Student: The target is the GRAM domain-containing protein from Leifsonia: MDEVWASESTLIAFDGRILEVFGLTDAQRMHIAFRPTITVGSKLVTIKPTSGARLSFFYDSARADDISAFAARVHAAHP

The starting binder is: SNPLAVLVLFVREYEEGGFRIYDIVIQIGRVTIRARIPVPAEDKAMIPRVEKDLEGYYAQLADLAEQVAAAGEATPAMVEEFKQIAEKMARLAN

This is the structural model for those sequences.
Amino acid sequence: MDEVWASESTLIAFDGRILEVFGLTDAQRMHIAFRPTITVGSKLVTIKPTSGARLSFFYDSARADDISAFAARVHAAHP
Amino acid sequence: SNPLAVLVLFVREYEEGGFRIYDIVIQIGRVTIRARIPVPAEDKAMIPRVEKDLEGYYAQLADLAEQVAAAGEATPAMVEEFKQIAEKMARLAN
């Protein structure tokens, strides 16, 4: 299980197959088969699959490097 | 303290029934505020305008979250400001 906290309230987790985003609401899931692309923008992290819902959420700017490194590990697992 | 520990913004963007849907959830403590913006998926001019305006509103939400963090709480007036921003976002499809 690979994890990164995008903020104190938002966790992104990846187990090699399923990317999950946890917040104060229901967890959102994306299968790696949809090649989810994680982009660290100025205010929001965006996760965009080839098909299905795109997710965006606020992140702590101090964590940007850690989120980008996590993103690279997820992107490396794309089929 | 971190402003985003008090405020959560999630945006789901998907297509359904010929519409591009922007489904926005804002959580402030125990308060949940939702906005849903259905834009005709075939309207090539409207989608970019809505996305540009949304970027501006996301910036306003982030600024307000910084105010919440500085105050140490989301006051009723701040919650009302979040609701008014959400209402403006919901009207983008009009």
């Amino acid at each position: 299980m690979d994890e990164v906290w995008a903020s104190e309230s938002t966790l992104i987790a990846f187990d090699g197959r399923i990317l999950e985003v946890f917040g104060l609401t229901d967890a959102q899931r994306m299968h790696i088969a949809f090649r989810p692309t994680i982009t660290v923008g100025s205010k929001l992290v965006t996760i965009k699959p080839t098909s299905g819902a795109r997710l965006s959420f606020f992140y702590d700017s101090a964590r940007a490097d850690d989120i980008s490194a996590f993103a690279a590990r997820v992107h490396a697992a794309h089929p | 303290s971190n402003p985003l520990a008090v405020l959560v913004l999630f945006v789901r963007e998907y297509e359904e029934g010929g519409f591009r849907i922007y489904d926005i959830v804002i959580q402030i403590g125990r308060v949940t505020i939702r906005a849903r913006i259905p834009v005709p998926a075939e309207d090539k001019a409207m989608i970019p305008r809505v996305e540009k305006d949304l970027e501006g509103y996301y910036a306003q939400l982030a600024d307000l979250a910084e105010q919440v963090a500085a105050a140490g709480e989301a006051t009723p007036a701040m919650v009302e400001e979040f609701k008014q921003i959400a209402e403006k976002m919901a009207r983008l499809a009009n």

Tutor: Every structure and effect described here is computationally predicted rather than measured.

Student: Binder Gln27, on the second strand, rests against target Leu24. Does mutating glutamine 27 to tyrosine weaken or strengthen the association?

Tutor: It is predicted to weaken it, so the starting binder remains the template, the design each mutant builds on. The mutant cannot be placed reliably on the target, which leaves the reason open.

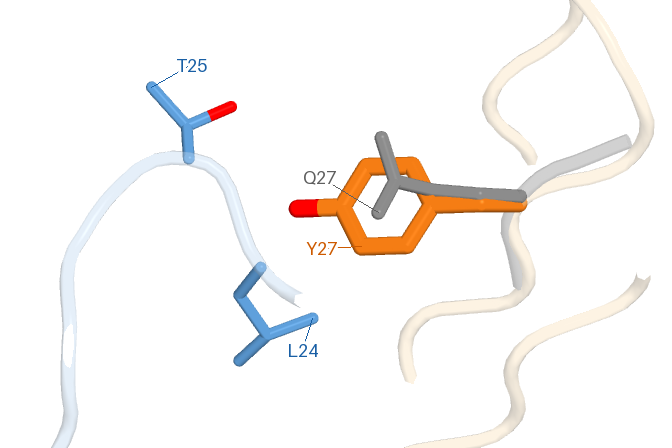
Glutamine 27 to tyrosine, with the old side chain gray, the new one orange, and target Leu24 and Thr25 blue. In every panel, a dashed line is a polar contact in that particular model; the text follows the consensus of the predictions, so the two can differ.

Student: On the binder's first strand, Arg12 hydrogen-bonds to target Gln28 and lies against Leu55. Does arginine 12 to glutamate impair binding?

Tutor: Yes, predicted binding is severely impaired, and no dependable bound arrangement emerges. Glutamate is shorter and oppositely charged, so it may be unable to replace those contacts.

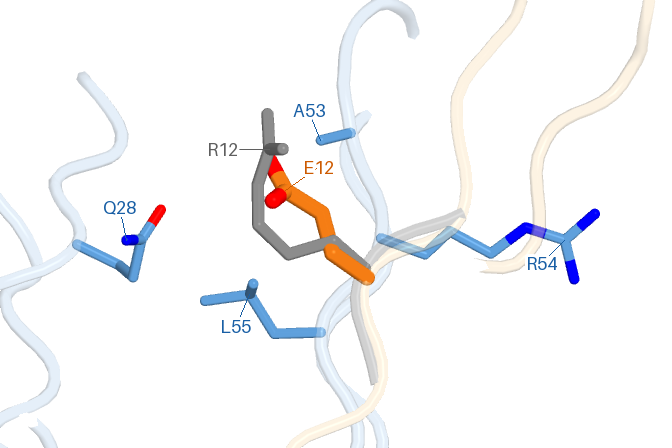
Arginine 12 to glutamate, with target Gln28, Arg54 and Leu55.

Student: Binder Leu9, on the same strand, touches target Phe58. Is leucine 9 to alanine a favourable change?

Tutor: No, it is computed to be highly unfavourable. The binder's placement becomes uncertain, but alanine's lone methyl group probably leaves the aromatic ring poorly covered.

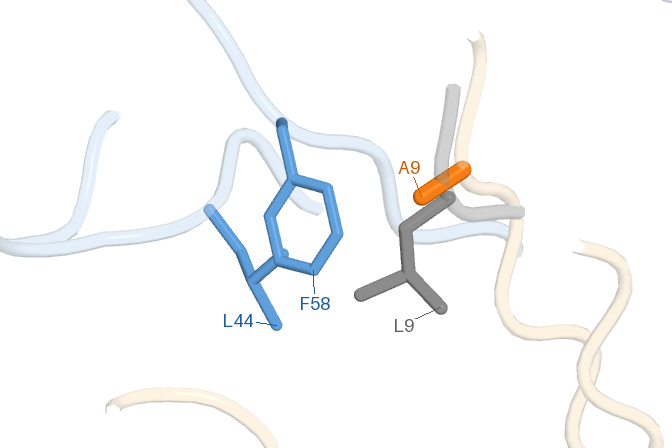
Leucine 9 to alanine, with target Leu44 and Phe58.

Student: Back at the binder's second-strand contact with target Leu24, is glutamine 27 to arginine bad news?

Tutor: No, the prediction is about neutral, and the template stays. Arginine still meets Leu24, as binder Val25 now does. Its long aliphatic stem may stand in for glutamine's.

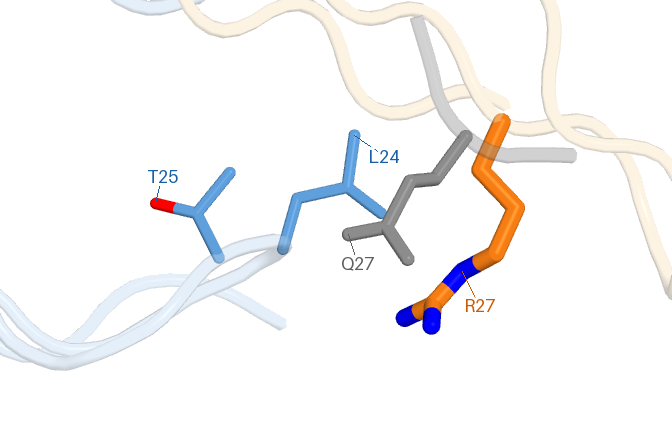
Glutamine 27 to arginine, beside target Leu24 and Thr25.

Student: Binder Val8, in the first strand, also touches target Leu24. What consequence does valine 8 to methionine have?

Tutor: Essentially none for predicted binding, so it is not kept. Methionine reaches target Ser9 and Gly23 as well as Leu24, but touching more surface apparently adds little by itself.

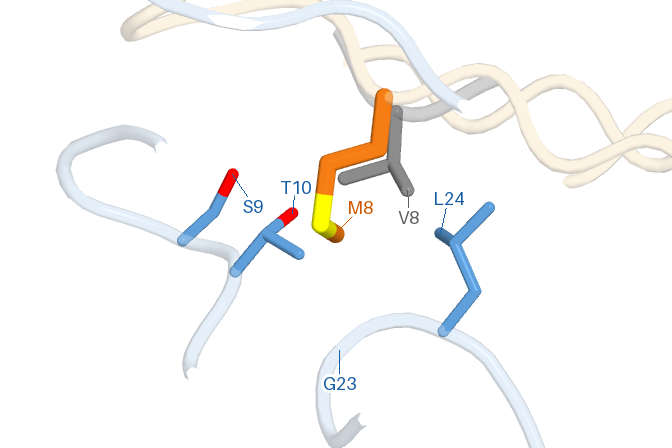
Valine 8 to methionine, with target Ser9, Gly23 and Leu24.

Student: Does leucine 9 to serine, where the binder's first strand meets target Phe58, weaken or strengthen the association?

Tutor: It weakens it greatly in the prediction, leaving no trustworthy model of the complex. Serine is small and polar, and like alanine it probably cannot supply leucine's hydrophobic contact.

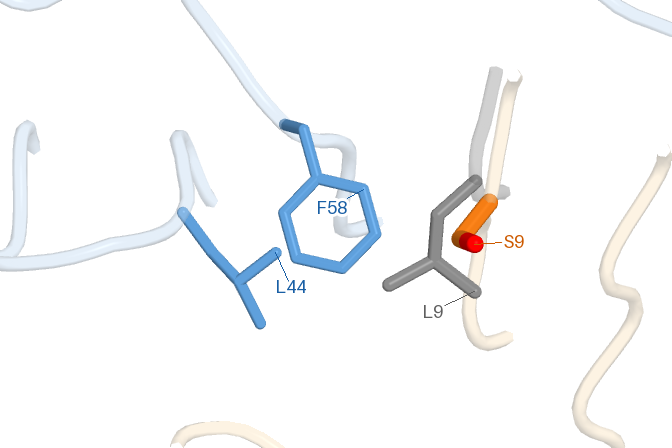
Leucine 9 to serine, near target Leu44 and Phe58.

Student: Tyr58, in the binder's first helix, leans on target Leu44. Does tyrosine 58 to tryptophan impair binding?

Tutor: No, predicted binding is left about intact, and tyrosine stays. Tryptophan keeps the Leu44 contact. Binder Val25 gains target Leu24, while binder Leu4 and Ala62 lose target Tyr59 and Phe58 respectively, so the changes may cancel.

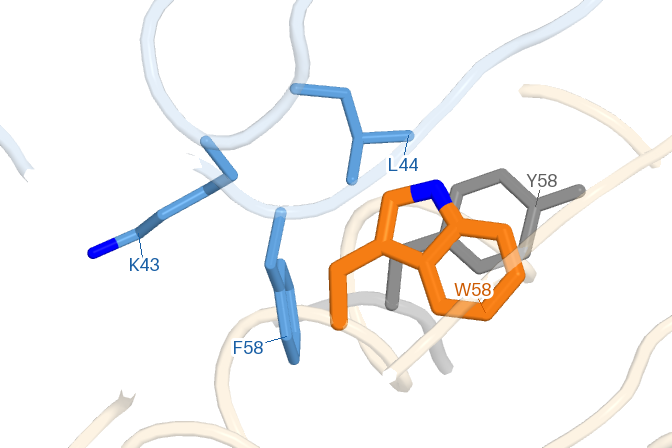
Tyrosine 58 to tryptophan, with target Lys43, Leu44 and Phe58.

Student: Ala5, in the binder's opening loop, sits against target Glu8. Is alanine 5 to methionine favourable?

Tutor: No, it is predicted to be unfavourable. A longer side chain might be hard to accommodate there, but the mutant's position is too uncertain to show why.

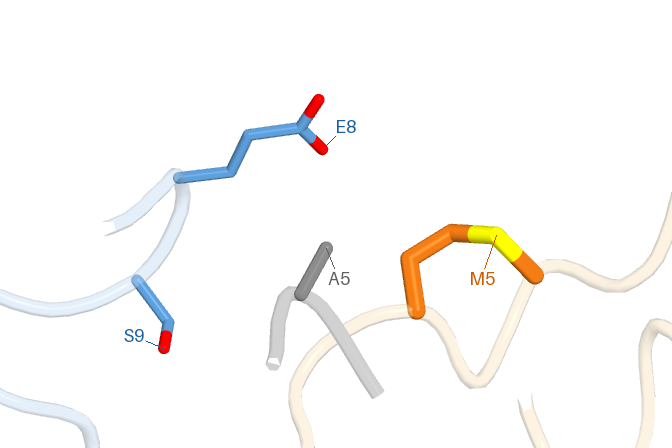
Alanine 5 to methionine, laid onto the template's pose, with target Glu8 and Ser9.

Student: Is valine 8 to glutamate, at the binder's first-strand contact with target Leu24, bad news for binding?

Tutor: No, good news: predicted binding rises sharply, and this mutant becomes the template. Glutamate keeps the Leu24 contact and hydrogen-bonds to target Ser9. Binder Phe10 gains target Gln28 and binder Val25 gains Leu24, while the opening loop loses its hydrogen bond to target Asp60 and its packing with Phe58 and Tyr59. Methionine also reaches Ser9 without benefit, which suggests that the polar interaction matters.

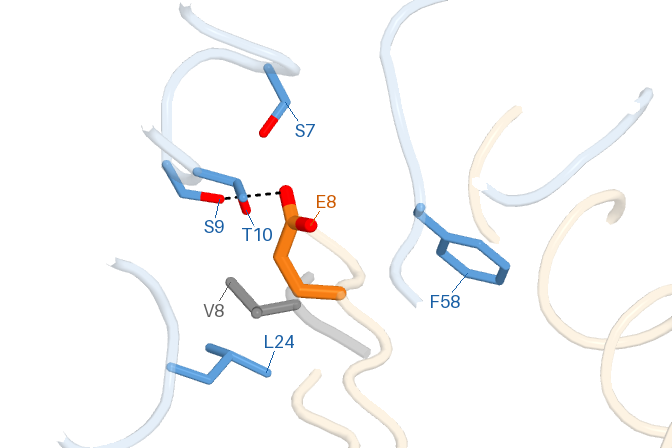
Valine 8 to glutamate, with target Ser9 and Leu24.

Student: Binder Val6, early in the first strand, has no consistent target contact. What consequence does valine 6 to arginine have?

Tutor: Binding is predicted to become stronger, and Arg6 joins Glu8 in the template. It only grazes target Glu8, Ser9 and Asp60, while binder Arg12 gains packing with target Gln28. A positive charge near two acidic residues plausibly helps even without close contact.

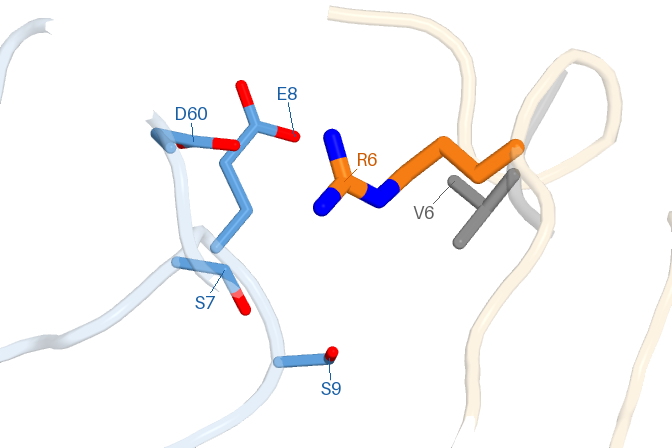
Valine 6 to arginine, with target Glu8, Ser9 and Asp60.

Student: Leu61, in the binder's first helix, presses on target Phe58. Does leucine 61 to methionine weaken or strengthen the association?

Tutor: It weakens the computed association. Methionine still touches Phe58, though binder Arg12 loses its packing with target Gln28. Branched leucine may fit the ring more snugly than a flexible chain does.

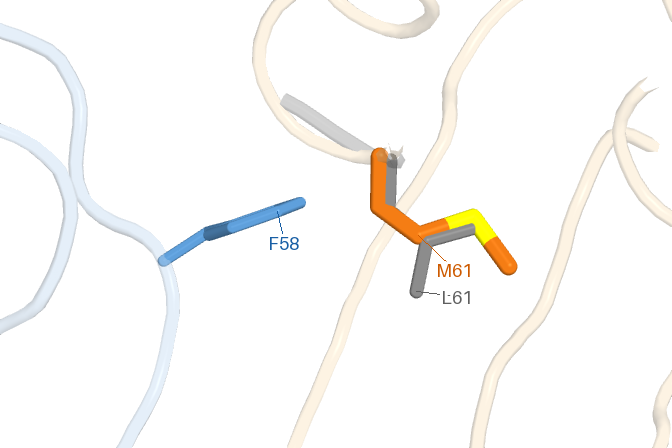
Leucine 61 to methionine, beside target Phe58.

Student: Does glutamine 27 to asparagine, shortening a binder side chain that touches target Leu24, impair binding?

Tutor: Yes, modelled binding is impaired. Asparagine still reaches Leu24, so the contacts offer no clear explanation. Taken with the arginine and tyrosine mutants, it hints that this position prefers a long, flexible side chain.

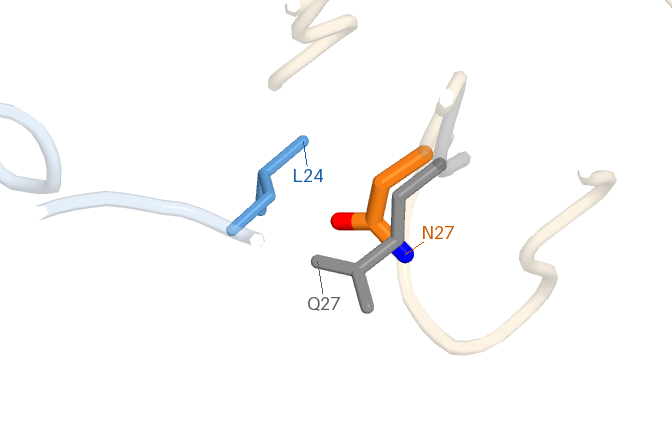
Glutamine 27 to asparagine, beside target Leu24.

Student: In the template, Glu66 of the binder's first helix forms a salt bridge with target Lys43. Is glutamate 66 to tryptophan favourable?

Tutor: It is predicted to be neither favourable nor harmful, and is not carried forward. Tryptophan makes no lasting target contact, so the lost salt bridge probably contributes little.

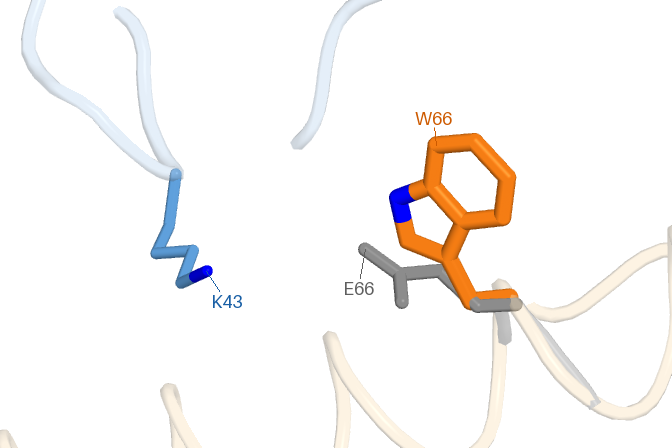
Glutamate 66 to tryptophan, with target Lys43.

Student: Binder Leu7, on the first strand, lies against target Phe58. Is leucine 7 to isoleucine bad news?

Tutor: Yes, predicted binding suffers. Isoleucine only brushes Phe58, binder Leu61 loses that ring, and binder Arg12 loses its packing with target Gln28. Moving the branch closer to the backbone seems to loosen the hydrophobic cluster, although the side chain's size is unchanged.

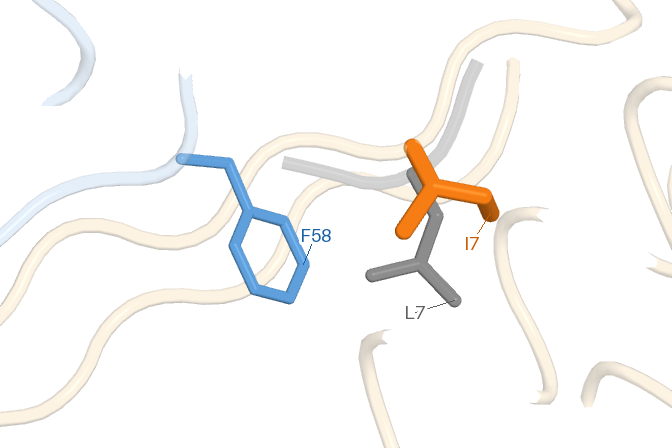
Leucine 7 to isoleucine, with target Phe58.

Student: Binder Arg12 now rests on target Gln28 and Leu55. What consequence does arginine 12 to tyrosine have?

Tutor: Binding is expected to become much weaker. Tyrosine touches target Gln28 and Ala53, but not Leu55. Since glutamate also fares badly, arginine's reach, its positive charge or both may be needed.

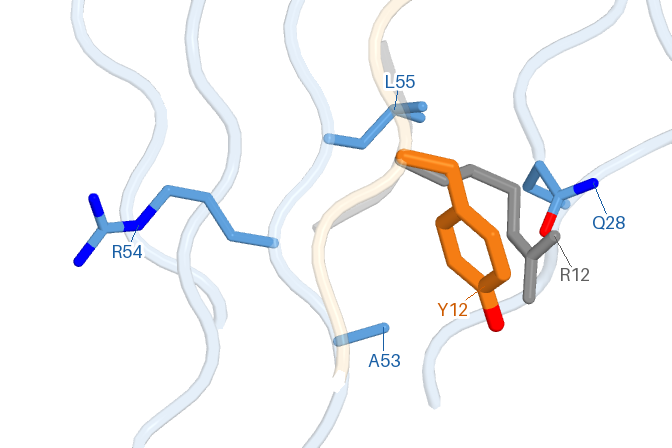
Arginine 12 to tyrosine, with target Gln28, Ala53 and Leu55.

Student: Binder Leu9 both packs against target Phe58 and shares a backbone hydrogen bond with it. Does leucine 9 to phenylalanine weaken or strengthen the association?

Tutor: It greatly weakens the predicted association. Phenylalanine keeps both interactions and adds target Leu44, while binder Arg12 loses its packing with target Gln28. That hardly explains so large a drop. Perhaps the ring is too bulky for a space that alanine and serine underfill.

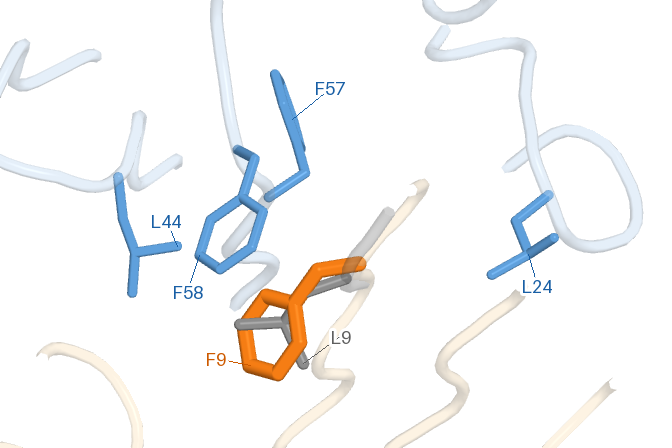
Leucine 9 to phenylalanine, with target Leu44, Phe57 and Phe58.

Student: Val11, in the binder's first strand, pairs backbone to backbone with target Ser56. Does valine 11 to tyrosine impair binding?

Tutor: Yes, severely, according to the prediction. Tyrosine retains the backbone bond and adds packing and another hydrogen bond with Ser56, so the contacts do not account for the loss. Compact, strand-favouring valine may simply support the pairing better.

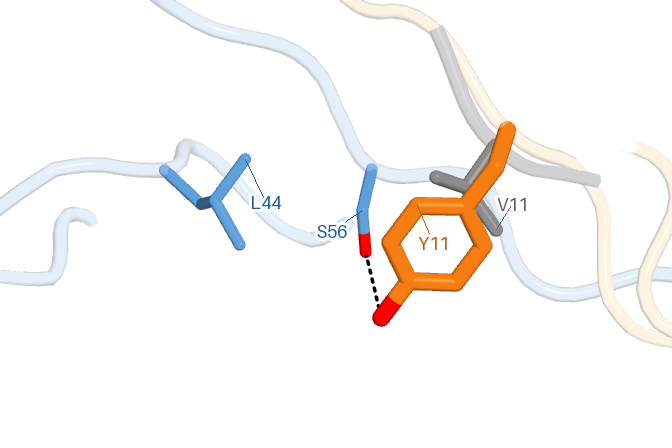
Valine 11 to tyrosine, with target Leu44 and Ser56.

Student: Ala65, in the binder's first helix, has no regular contact with the target. Is alanine 65 to arginine favourable?

Tutor: Yes, it is predicted to be favourable, and it enters the template. Arginine lies against target Phe58, hydrogen-bonds to the backbone of Tyr59 and forms a salt bridge with Asp60. These gains appear to outweigh the costs: binder Glu8 loses its hydrogen bond to target Ser9 and sits near the like-charged Asp60, and binder Glu66 loses its bridge to target Lys43.

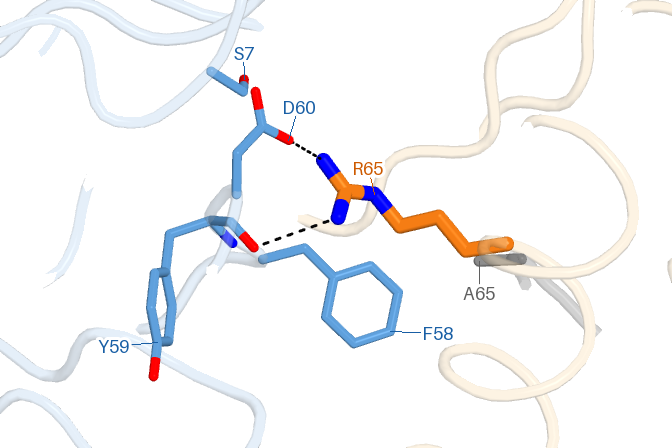
Alanine 65 to arginine, with target Phe58, Tyr59 and Asp60.

Student: Phe10, on the binder's first strand, nestles among target Val21, Leu24, Gln28, Leu55 and Phe57. Is phenylalanine 10 to tyrosine bad news?

Tutor: No, predicted binding is about the same, and the template stands. Tyrosine keeps target Leu24 and Phe57, trades the others for Thr10 and Gly23, and hydrogen-bonds to Thr10 and the Leu24 backbone. Binder Glu8 regains its bond to target Ser9, while binder Arg6 and Arg12 each lose some packing. The gains and losses probably balance.

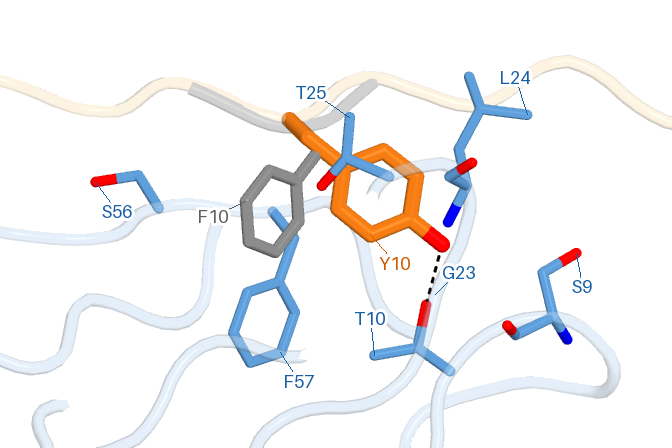
Phenylalanine 10 to tyrosine, with target Thr10, Gly23, Leu24 and Phe57.

Student: Which design is best overall?

Tutor: The one combining valine 8 to glutamate, valine 6 to arginine and alanine 65 to arginine, which is predicted to bind far better than the start. Its sequence is: SNPLARLELFVREYEEGGFRIYDIVIQIGRVTIRARIPVPAEDKAMIPRVEKDLEGYYAQLADLREQVAAAGEATPAMVEEFKQIAEKMARLAN

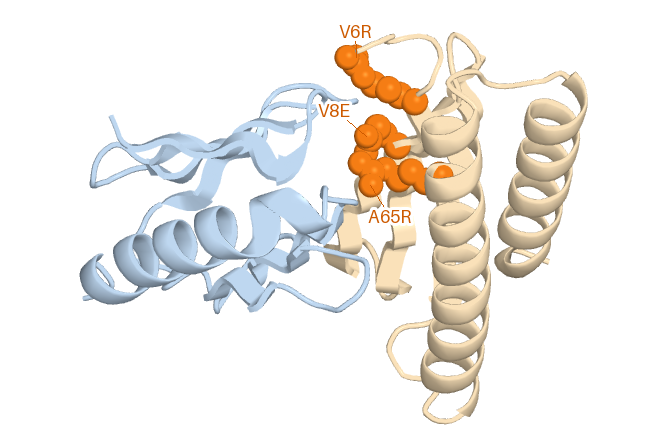
The final complex, with the target pale blue, the binder pale orange and the side chains that differ from the start as orange spheres.

Student: What does this target want from a binder?

Tutor: The predictions favour a strand whose residues 9, 11 and 13 pair with the backbone of target Phe58, Ser56 and Arg54. Around target Phe58 they favour leucines at binder positions 7, 9 and 61, where even the hydrophobic substitutes tried do worse. Binder position 10 accepts phenylalanine or tyrosine, position 11 prefers valine to tyrosine, and position 12 does best with arginine against target Leu55. Glutamine or arginine suits binder position 27 beside target Leu24, and tyrosine or tryptophan suits position 58 beside target Leu44.

The predicted gains come from charged side chains near target Glu8, Ser9 and Asp60: glutamate at binder position 8 and arginines at 6 and 65. The predictions argue against shrinking or enlarging binder Leu9, replacing Arg12, putting methionine at 5, or putting tyrosine or asparagine at 27. They also caution against judging a mutation by added contacts alone, since a side chain can touch more of the target and still lower predicted binding.